Mutating an antibody Fv against a uracil-DNA glycosylase-like domain-containing protein

Target sequence: MLRGFPPVAAADTHTLILGSFPGEASLAATQYYAHPRNQFWRLLGAVLDEPLAELAYDERLRRVLAHGIGVWDVLAACTREGSLDAAIRNASPNDFASLRAHAPKLAKVCFNGKTAGRFAPVIGAAGYATLVLPSSSPANAMLSFDQKLRLWRDILT

Starting Fv: VH: EVQLVESGGSVVQPGRALRLSCAASGIPISKKVMYWVRQAPGKGLEWLGVIFKGDDATYYADSVKGRFTISRDNSKNTLYLQMNSLRIEDTAVYYCAKFGVGTESGGYALDVWGQGTTVTVSS VL: QSVLTQPRSVSGSPGQSVTISCTGTSSNIGGGYYVSWYQQHPGKAPKFMIYDVSKRPSGVPDRFSGSKSGNTASLIISGLQAEDEADYYCSSSAGGSLSVFGGGTQLTVL

The binding effects reported here may be plausible, but they and the structures were computed, not measured. Antibody residues are labelled heavy or light and numbered sequentially along each chain; all others belong to the target.

The starting design sat across several helices and the loops between them. Heavy Val33, Phe52 and Phe99 gathered around the target's loop residues Glu50 and Pro51, with heavy Tyr108 alongside. Heavy Lys32 formed a salt bridge with Asp49, and heavy Asp55 formed one with Arg63. Light CDR-L1 reached Arg42, while CDR-L3 met Glu54.

The first mutant combined heavy Gly102→Ile in CDR-H3 with light Ser93→Asp in CDR-L3, and the modelled interface improved greatly. Light Ser93 had rested against Glu54, whereas the aspartate formed a salt bridge with Arg42. Heavy Gly102 had grazed Phe145, and the isoleucine found no steady contact. The new charge pair was the more visible explanation, though the mutations were not separated. Both entered the running best.

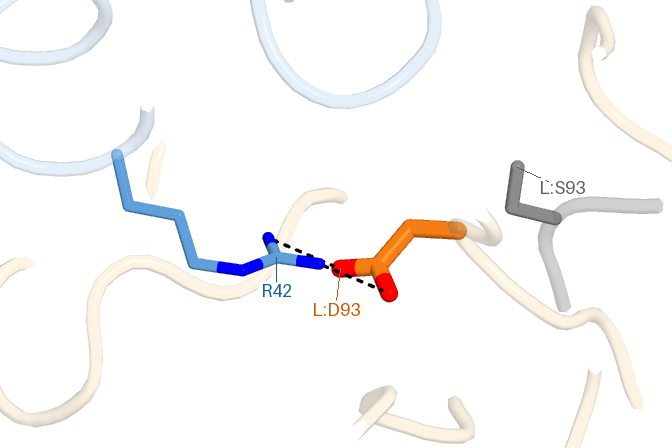
Light Ser93→Asp near Arg42, with the old binder laid onto the new pose; old side chains are gray, new ones orange and target residues blue. Throughout, dashed lines are the polar contacts of just the one model drawn; some don't hold up in repeat predictions, and the text doesn't count them.

Heavy Lys53→Asp in CDR-H2, paired with heavy Tyr108→Val in CDR-H3, scored far below the running best. The lysine had hydrogen-bonded to the Leu48 backbone and lain against Glu50. The tyrosine had covered Pro51, Ala53 and Glu54 and hydrogen-bonded to the Leu52 and Ala53 backbone. The mutant could not be placed reliably, so its contacts were unknown. Either a carboxylate near an acidic loop or the missing ring could have been responsible.

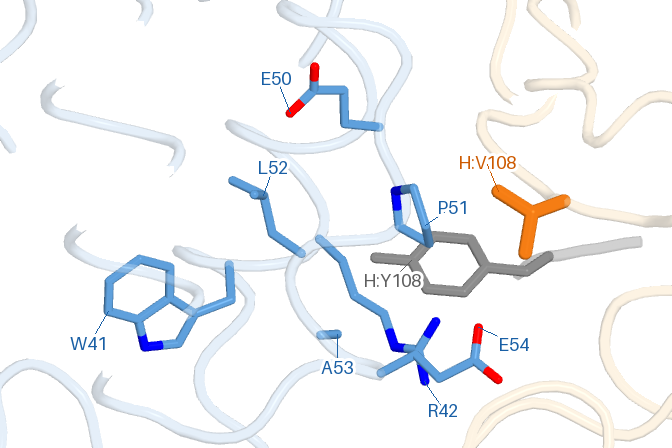
Heavy Tyr108→Val near Pro51, Leu52, Ala53 and Glu54, with the mutant laid onto the earlier design's pose.

Light Ser99→Val, in CDR-L3, was predicted to impair binding severely. The serine had hydrogen-bonded to Glu54 through both side chain and backbone. Valine, which has no hydroxyl to offer a carboxylate, hardly reached it, and heavy Tyr35 also lost its hydrogen bond to Glu54. This suggested that the glutamate needed polar partners around it.

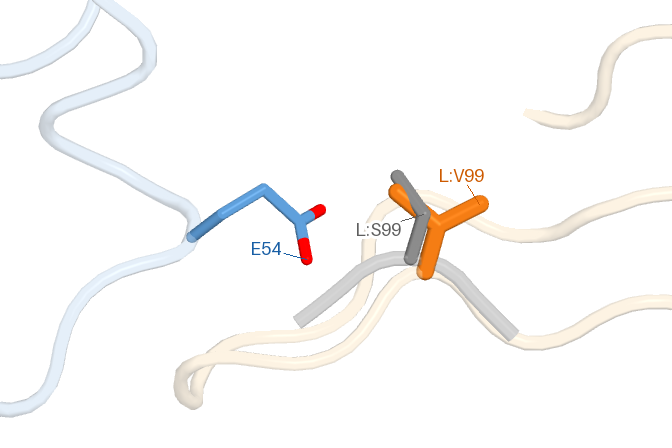
Light Ser99→Val beside Glu54.

With light Asp93→Asn and Leu98→Gly, both in CDR-L3, the modelled interface deteriorated sharply. The neutral asparagine lay against Glu54 without the salt bridge to Arg42, and glycine gave up most of the leucine's packing on Glu54. Heavy Gly106 lost its backbone hydrogen bond to Arg42, and heavy Tyr108 its bonds to Leu52 and Ala53. Lost charge and lost bulk may both have contributed.

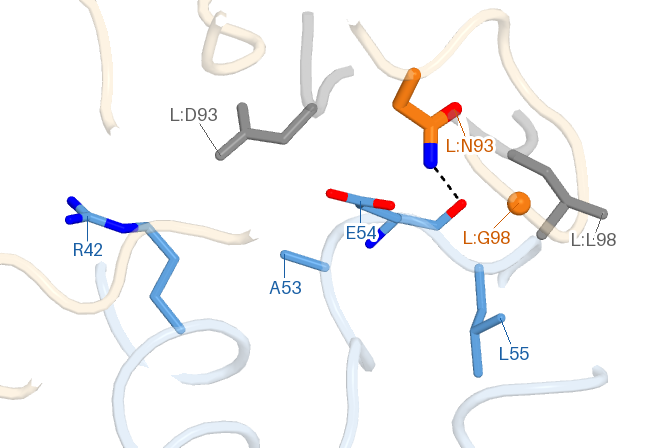
Light Asp93→Asn and Leu98→Gly with Arg42, Ala53, Glu54 and Leu55.

Heavy Lys53→Ser alone was less likely to bind, by the model. The lysine's hydrogen bond to the Leu48 backbone and its own backbone bond to Arg63 disappeared, and serine only brushed Glu50 and Arg63. A long, positive side chain appeared to suit this acidic stretch better than a short, neutral one.

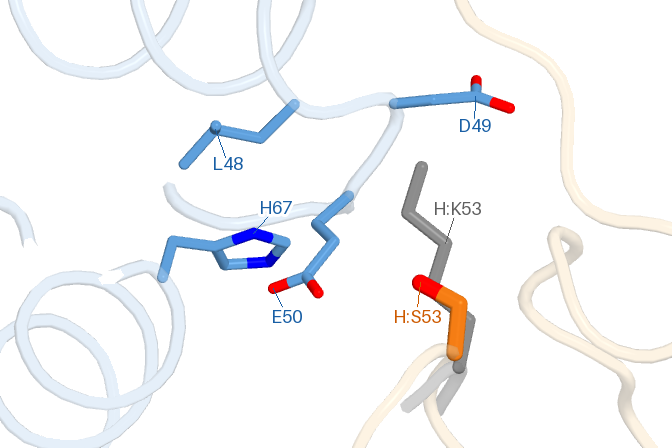
Heavy Lys53→Ser near Leu48, Asp49, Glu50 and His67.

Heavy Ala109→Ile in CDR-H3 and light Gly95→Ser in CDR-L3 were together predicted to boost binding. The glycine had only skimmed Ala53, Glu54 and Arg60, but serine hydrogen-bonded to Arg60, and light Leu98 gained packing on Leu55. Neither residue at heavy 109 held a steady target contact. The added hydroxyl offered a plausible reason, although an indirect effect of the isoleucine could not be excluded. Both were carried forward.

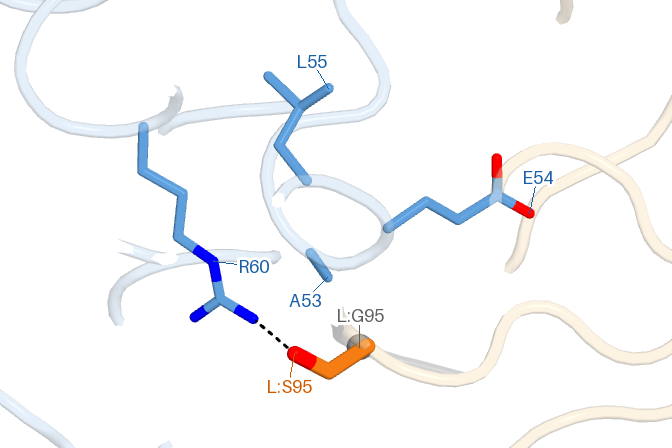
Light Gly95→Ser with Ala53, Glu54, Leu55 and Arg60.

Light Asp93→His scored below this new running best. Histidine still packed against Glu54 and hydrogen-bonded to its backbone, but the Arg42 salt bridge was gone. So were the hydrogen bonds from heavy Tyr35 and light Gly96 to Glu54, and from light Ser95 to Arg60. As a single mutation, it supported the idea that a small, acidic residue fitted here.

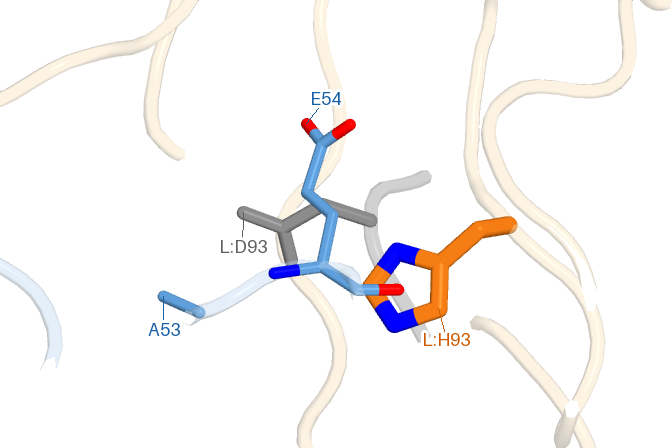
Light Asp93→His near Ala53 and Glu54, with the old binder laid onto the new pose.

The reversion heavy Ile102→Gly, made with light Ala94→Ser in CDR-L3, was predicted to diminish binding. Before and after, heavy 102 only grazed Phe145, and light 94 only grazed Ala53 and Glu54. Elsewhere, heavy Tyr35 let go of Glu54, heavy Thr103 of Leu149, and light Ser95 of Arg60. The mutated residues' own contacts did not explain this; altered loop shape was one possibility.

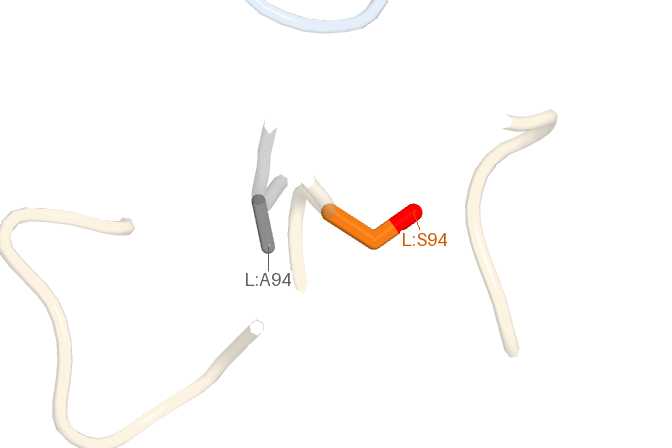
Light Ala94→Ser, with no target residue close enough to be drawn.

A mutant carrying heavy Asp55→Asn in CDR-H2 and light Gly96→Ile in CDR-L3 was much less likely to bind, by the model. The aspartate's salt bridge to Arg63 and the glycine's backbone-to-backbone hydrogen bond with Glu54 both vanished, and neither replacement held a steady contact. Light Ser95 also lost its bond to Arg60, and light Ser97 its backbone bond to Glu54. A branched residue may have distorted the loop, but the missing charge was an equally reasonable suspect.

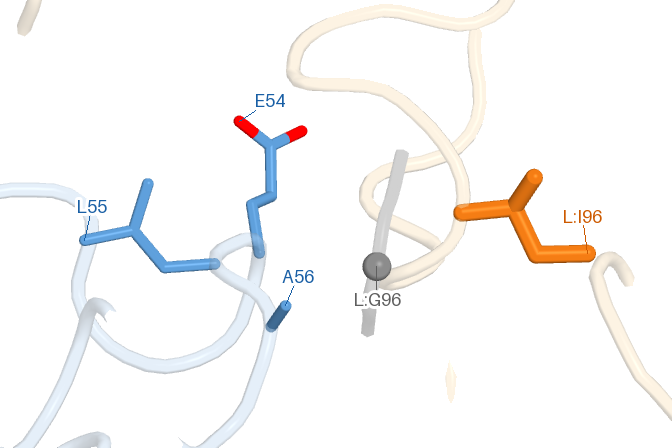
Light Gly96→Ile near Glu54, Leu55 and Ala56.

Heavy Tyr108→Phe scored far below the running best. Removing just the hydroxyl cost the hydrogen bonds to the Leu52 and Ala53 backbone, along with the packing on Pro51 and Ala53. The ring kept only its contact with Glu54. The hydroxyl therefore seemed to anchor the whole side chain, in a way that aromatic bulk alone could not.

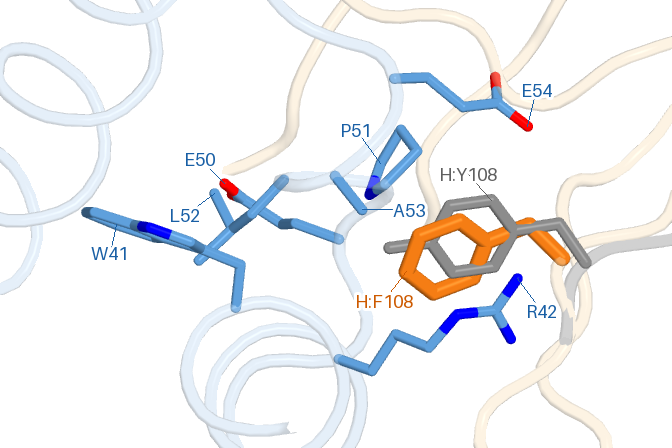
Heavy Tyr108→Phe with Trp41, Arg42 and the stretch from Glu50 to Glu54.

Heavy Phe99→Tyr and Thr103→Glu, both in CDR-H3, were predicted to impair binding. The tyrosine kept the phenylalanine's packing on Glu50 and Pro51 but not on Asp49. The glutamate stayed against Leu149, as threonine had, and added a salt bridge to Arg153. Heavy Lys53 gained contact with Asp49 and light Tyr33 with Pro36, while heavy Tyr108 lost its bond to Leu52. The gains at the edge apparently did not offset the disturbance near the centre.

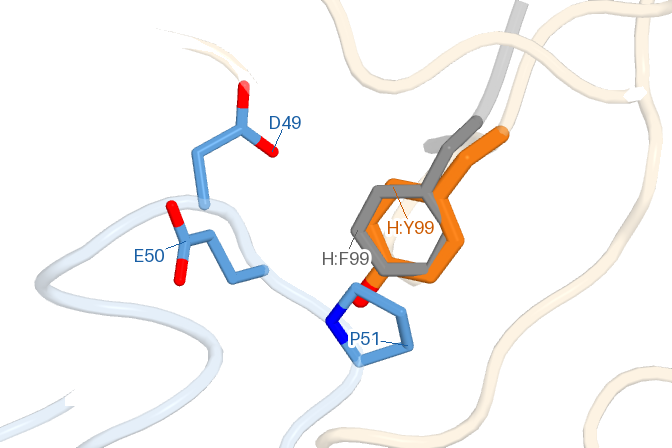
Heavy Phe99→Tyr beside Asp49, Glu50 and Pro51.

When heavy Gly106→Ser in CDR-H3 was combined with light Asp93→Tyr, the modelled interface deteriorated severely. Both original residues had held Arg42, the glycine by a backbone hydrogen bond and the aspartate by its salt bridge. No trustworthy pose emerged for the mutant. Lost charge and crowding near the arginine were possible causes, but could not be told apart.

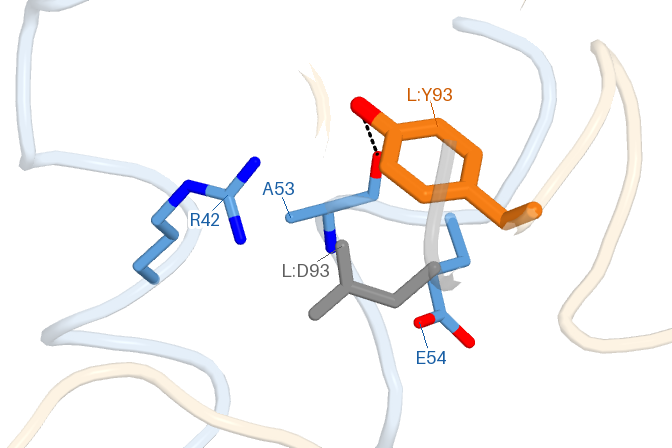
Light Asp93→Tyr with Arg42, Ala53 and Glu54.

Heavy Ala57→Gly, in CDR-H2, was predicted to diminish binding. Both residues made only glancing contact with Arg63, so the contacts gave no explanation. Glycine may have made the loop more flexible.

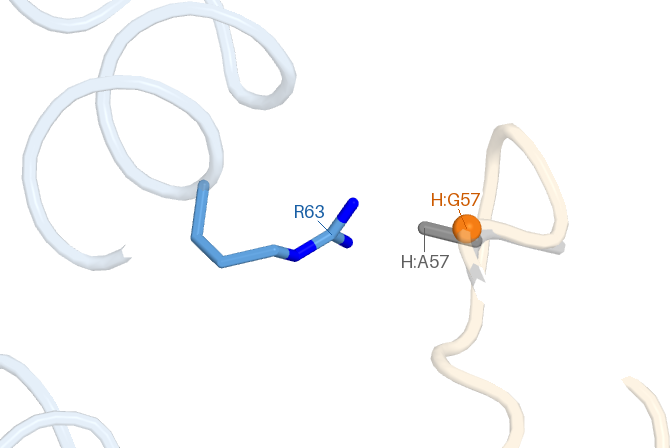
Heavy Ala57→Gly near Arg63.

The CDR-H2 pair heavy Asp55→Ile and Tyr59→Val scored far below the running best. Isoleucine could not replace the Arg63 salt bridge and made no steady contact, while valine packed on Glu59 as the tyrosine had. Packing also disappeared between heavy Phe52 and Glu50, heavy Phe99 and Asp49, and light Asp93 and Glu54. Both mutants lacking heavy Asp55 had now fared much worse, which pointed to its charge, although each carried a second mutation.

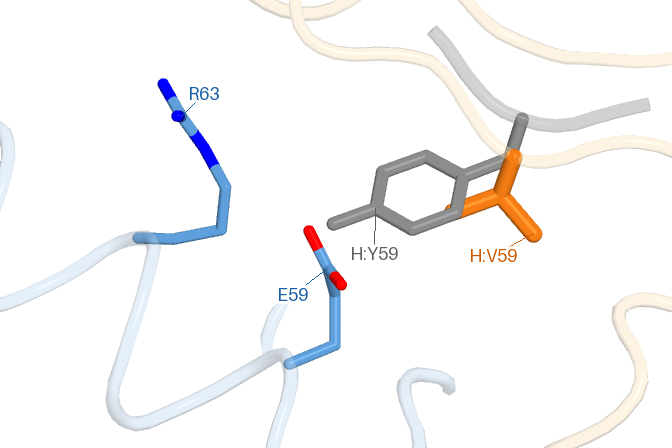
Heavy Tyr59→Val near Glu59 and Arg63.

Heavy Glu104→Trp in CDR-H3 with light Ser97→Tyr in CDR-L3 was far less likely to bind, by the model. Tryptophan, like the glutamate, stayed at the fringe of Phe145 and Asp146. The tyrosine traded the serine's backbone hydrogen bond with Glu54 for packing on Leu55, a contact that light Leu98 then lost. A large ring may have pulled CDR-L3 out of position, though the tryptophan's share was unknown.

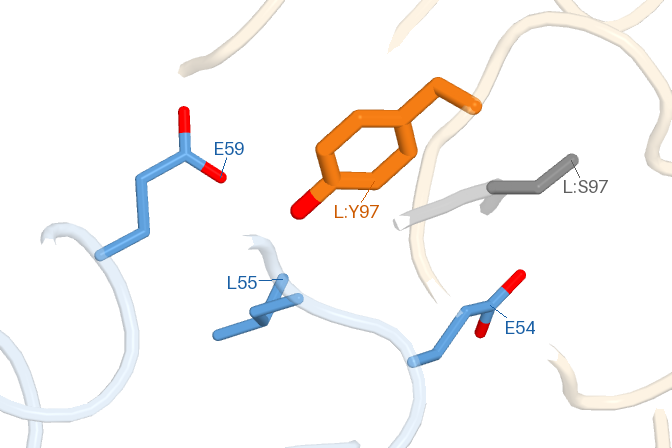
Light Ser97→Tyr with Glu54, Leu55 and Glu59.

Heavy Glu104→Asp together with light Gly32→Tyr in CDR-L1 left predicted binding essentially unchanged. The aspartate placed a negative charge close to Asp146, which the glutamate had only grazed. The tyrosine packed on Pro36 and Arg37, where glycine had no steady contact. Repulsion and new packing may have cancelled, or both may have mattered little. Neither mutation was kept.

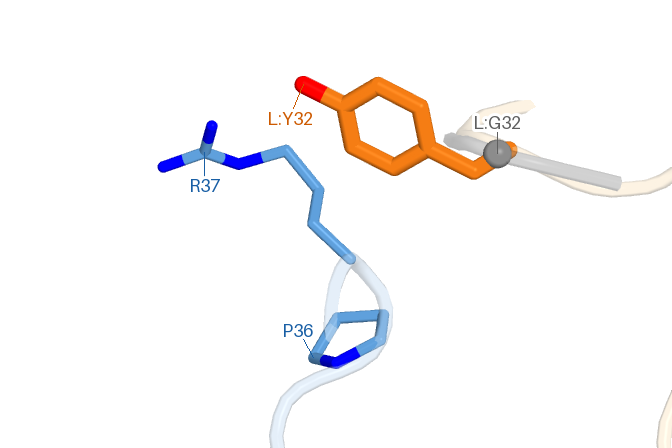
Light Gly32→Tyr beside Pro36 and Arg37.

With heavy Tyr59→Leu, the modelled interface improved. Leucine packed on Glu59 as tyrosine had, while heavy Lys53 gained contact with His67 and heavy Phe52 lost contact with Glu50. These shifts did not clearly explain the gain. Leucine may have let CDR-H2 settle more favorably; valine here had been tested only alongside the loss of heavy Asp55, so it offered no clean comparison. The leucine was kept.

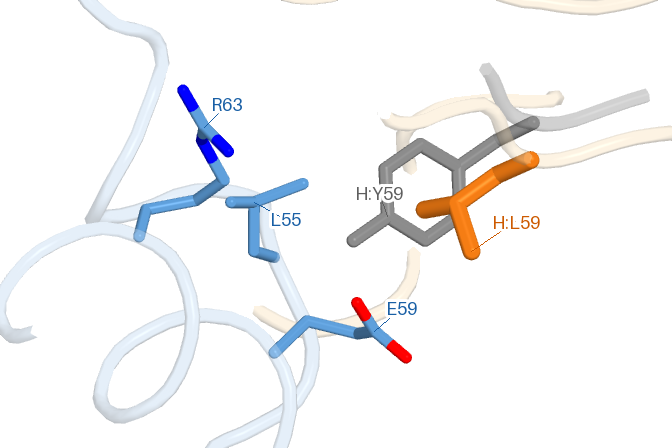
Heavy Tyr59→Leu with Leu55, Glu59 and Arg63.

That mutant was the best overall, scoring far above the start with a confidently predicted interface. It carried heavy Tyr59→Leu, Gly102→Ile and Ala109→Ile, and light Ser93→Asp and Gly95→Ser.

Final Fv: VH: EVQLVESGGSVVQPGRALRLSCAASGIPISKKVMYWVRQAPGKGLEWLGVIFKGDDATLYADSVKGRFTISRDNSKNTLYLQMNSLRIEDTAVYYCAKFGVITESGGYILDVWGQGTTVTVSS VL: QSVLTQPRSVSGSPGQSVTISCTGTSSNIGGGYYVSWYQQHPGKAPKFMIYDVSKRPSGVPDRFSGSKSGNTASLIISGLQAEDEADYYCSSDASGSLSVFGGGTQLTVL

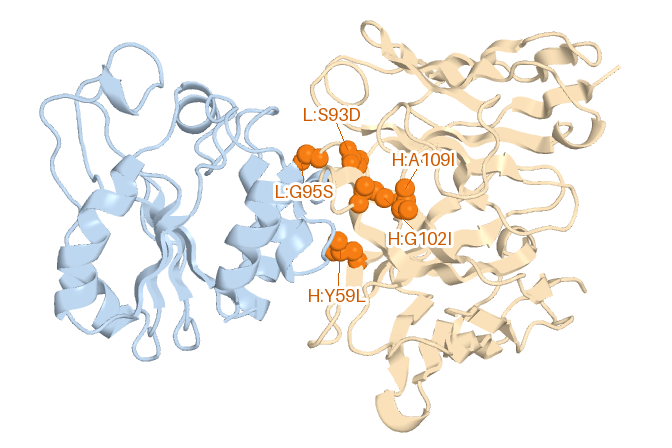
The final complex, with the target pale blue, the binder pale orange and side chains that differ from the start as orange spheres.

The predictions favored a binder that gripped the target from Glu50 to Leu55 and gave the flanking arginines polar partners. At the centre, they favored nonpolar packing on Pro51 from heavy Val33, Phe52 and Phe99, and a tyrosine at heavy 108 whose hydroxyl could reach the target backbone. Glu54 was best served by hydroxyls at heavy 35 and light 99, and by the backbone of small residues at light 96 and 97. Around this core, the model preferred aspartates at light 93 for Arg42 and heavy 55 for Arg63, serine at light 95 for Arg60, and lysine at heavy 53 for the Leu48 backbone. Leucine was favored over tyrosine at heavy 59, and alanine over glycine at heavy 57.

The predictions argued against removing the central hydroxyls or shortening the lysine and, mostly from paired mutations, against neutralizing either aspartate or adding bulk to the tip of CDR-L3. Mutants that gained contacts at the rim, with Arg153 or with Pro36 and Arg37, brought no net predicted benefit.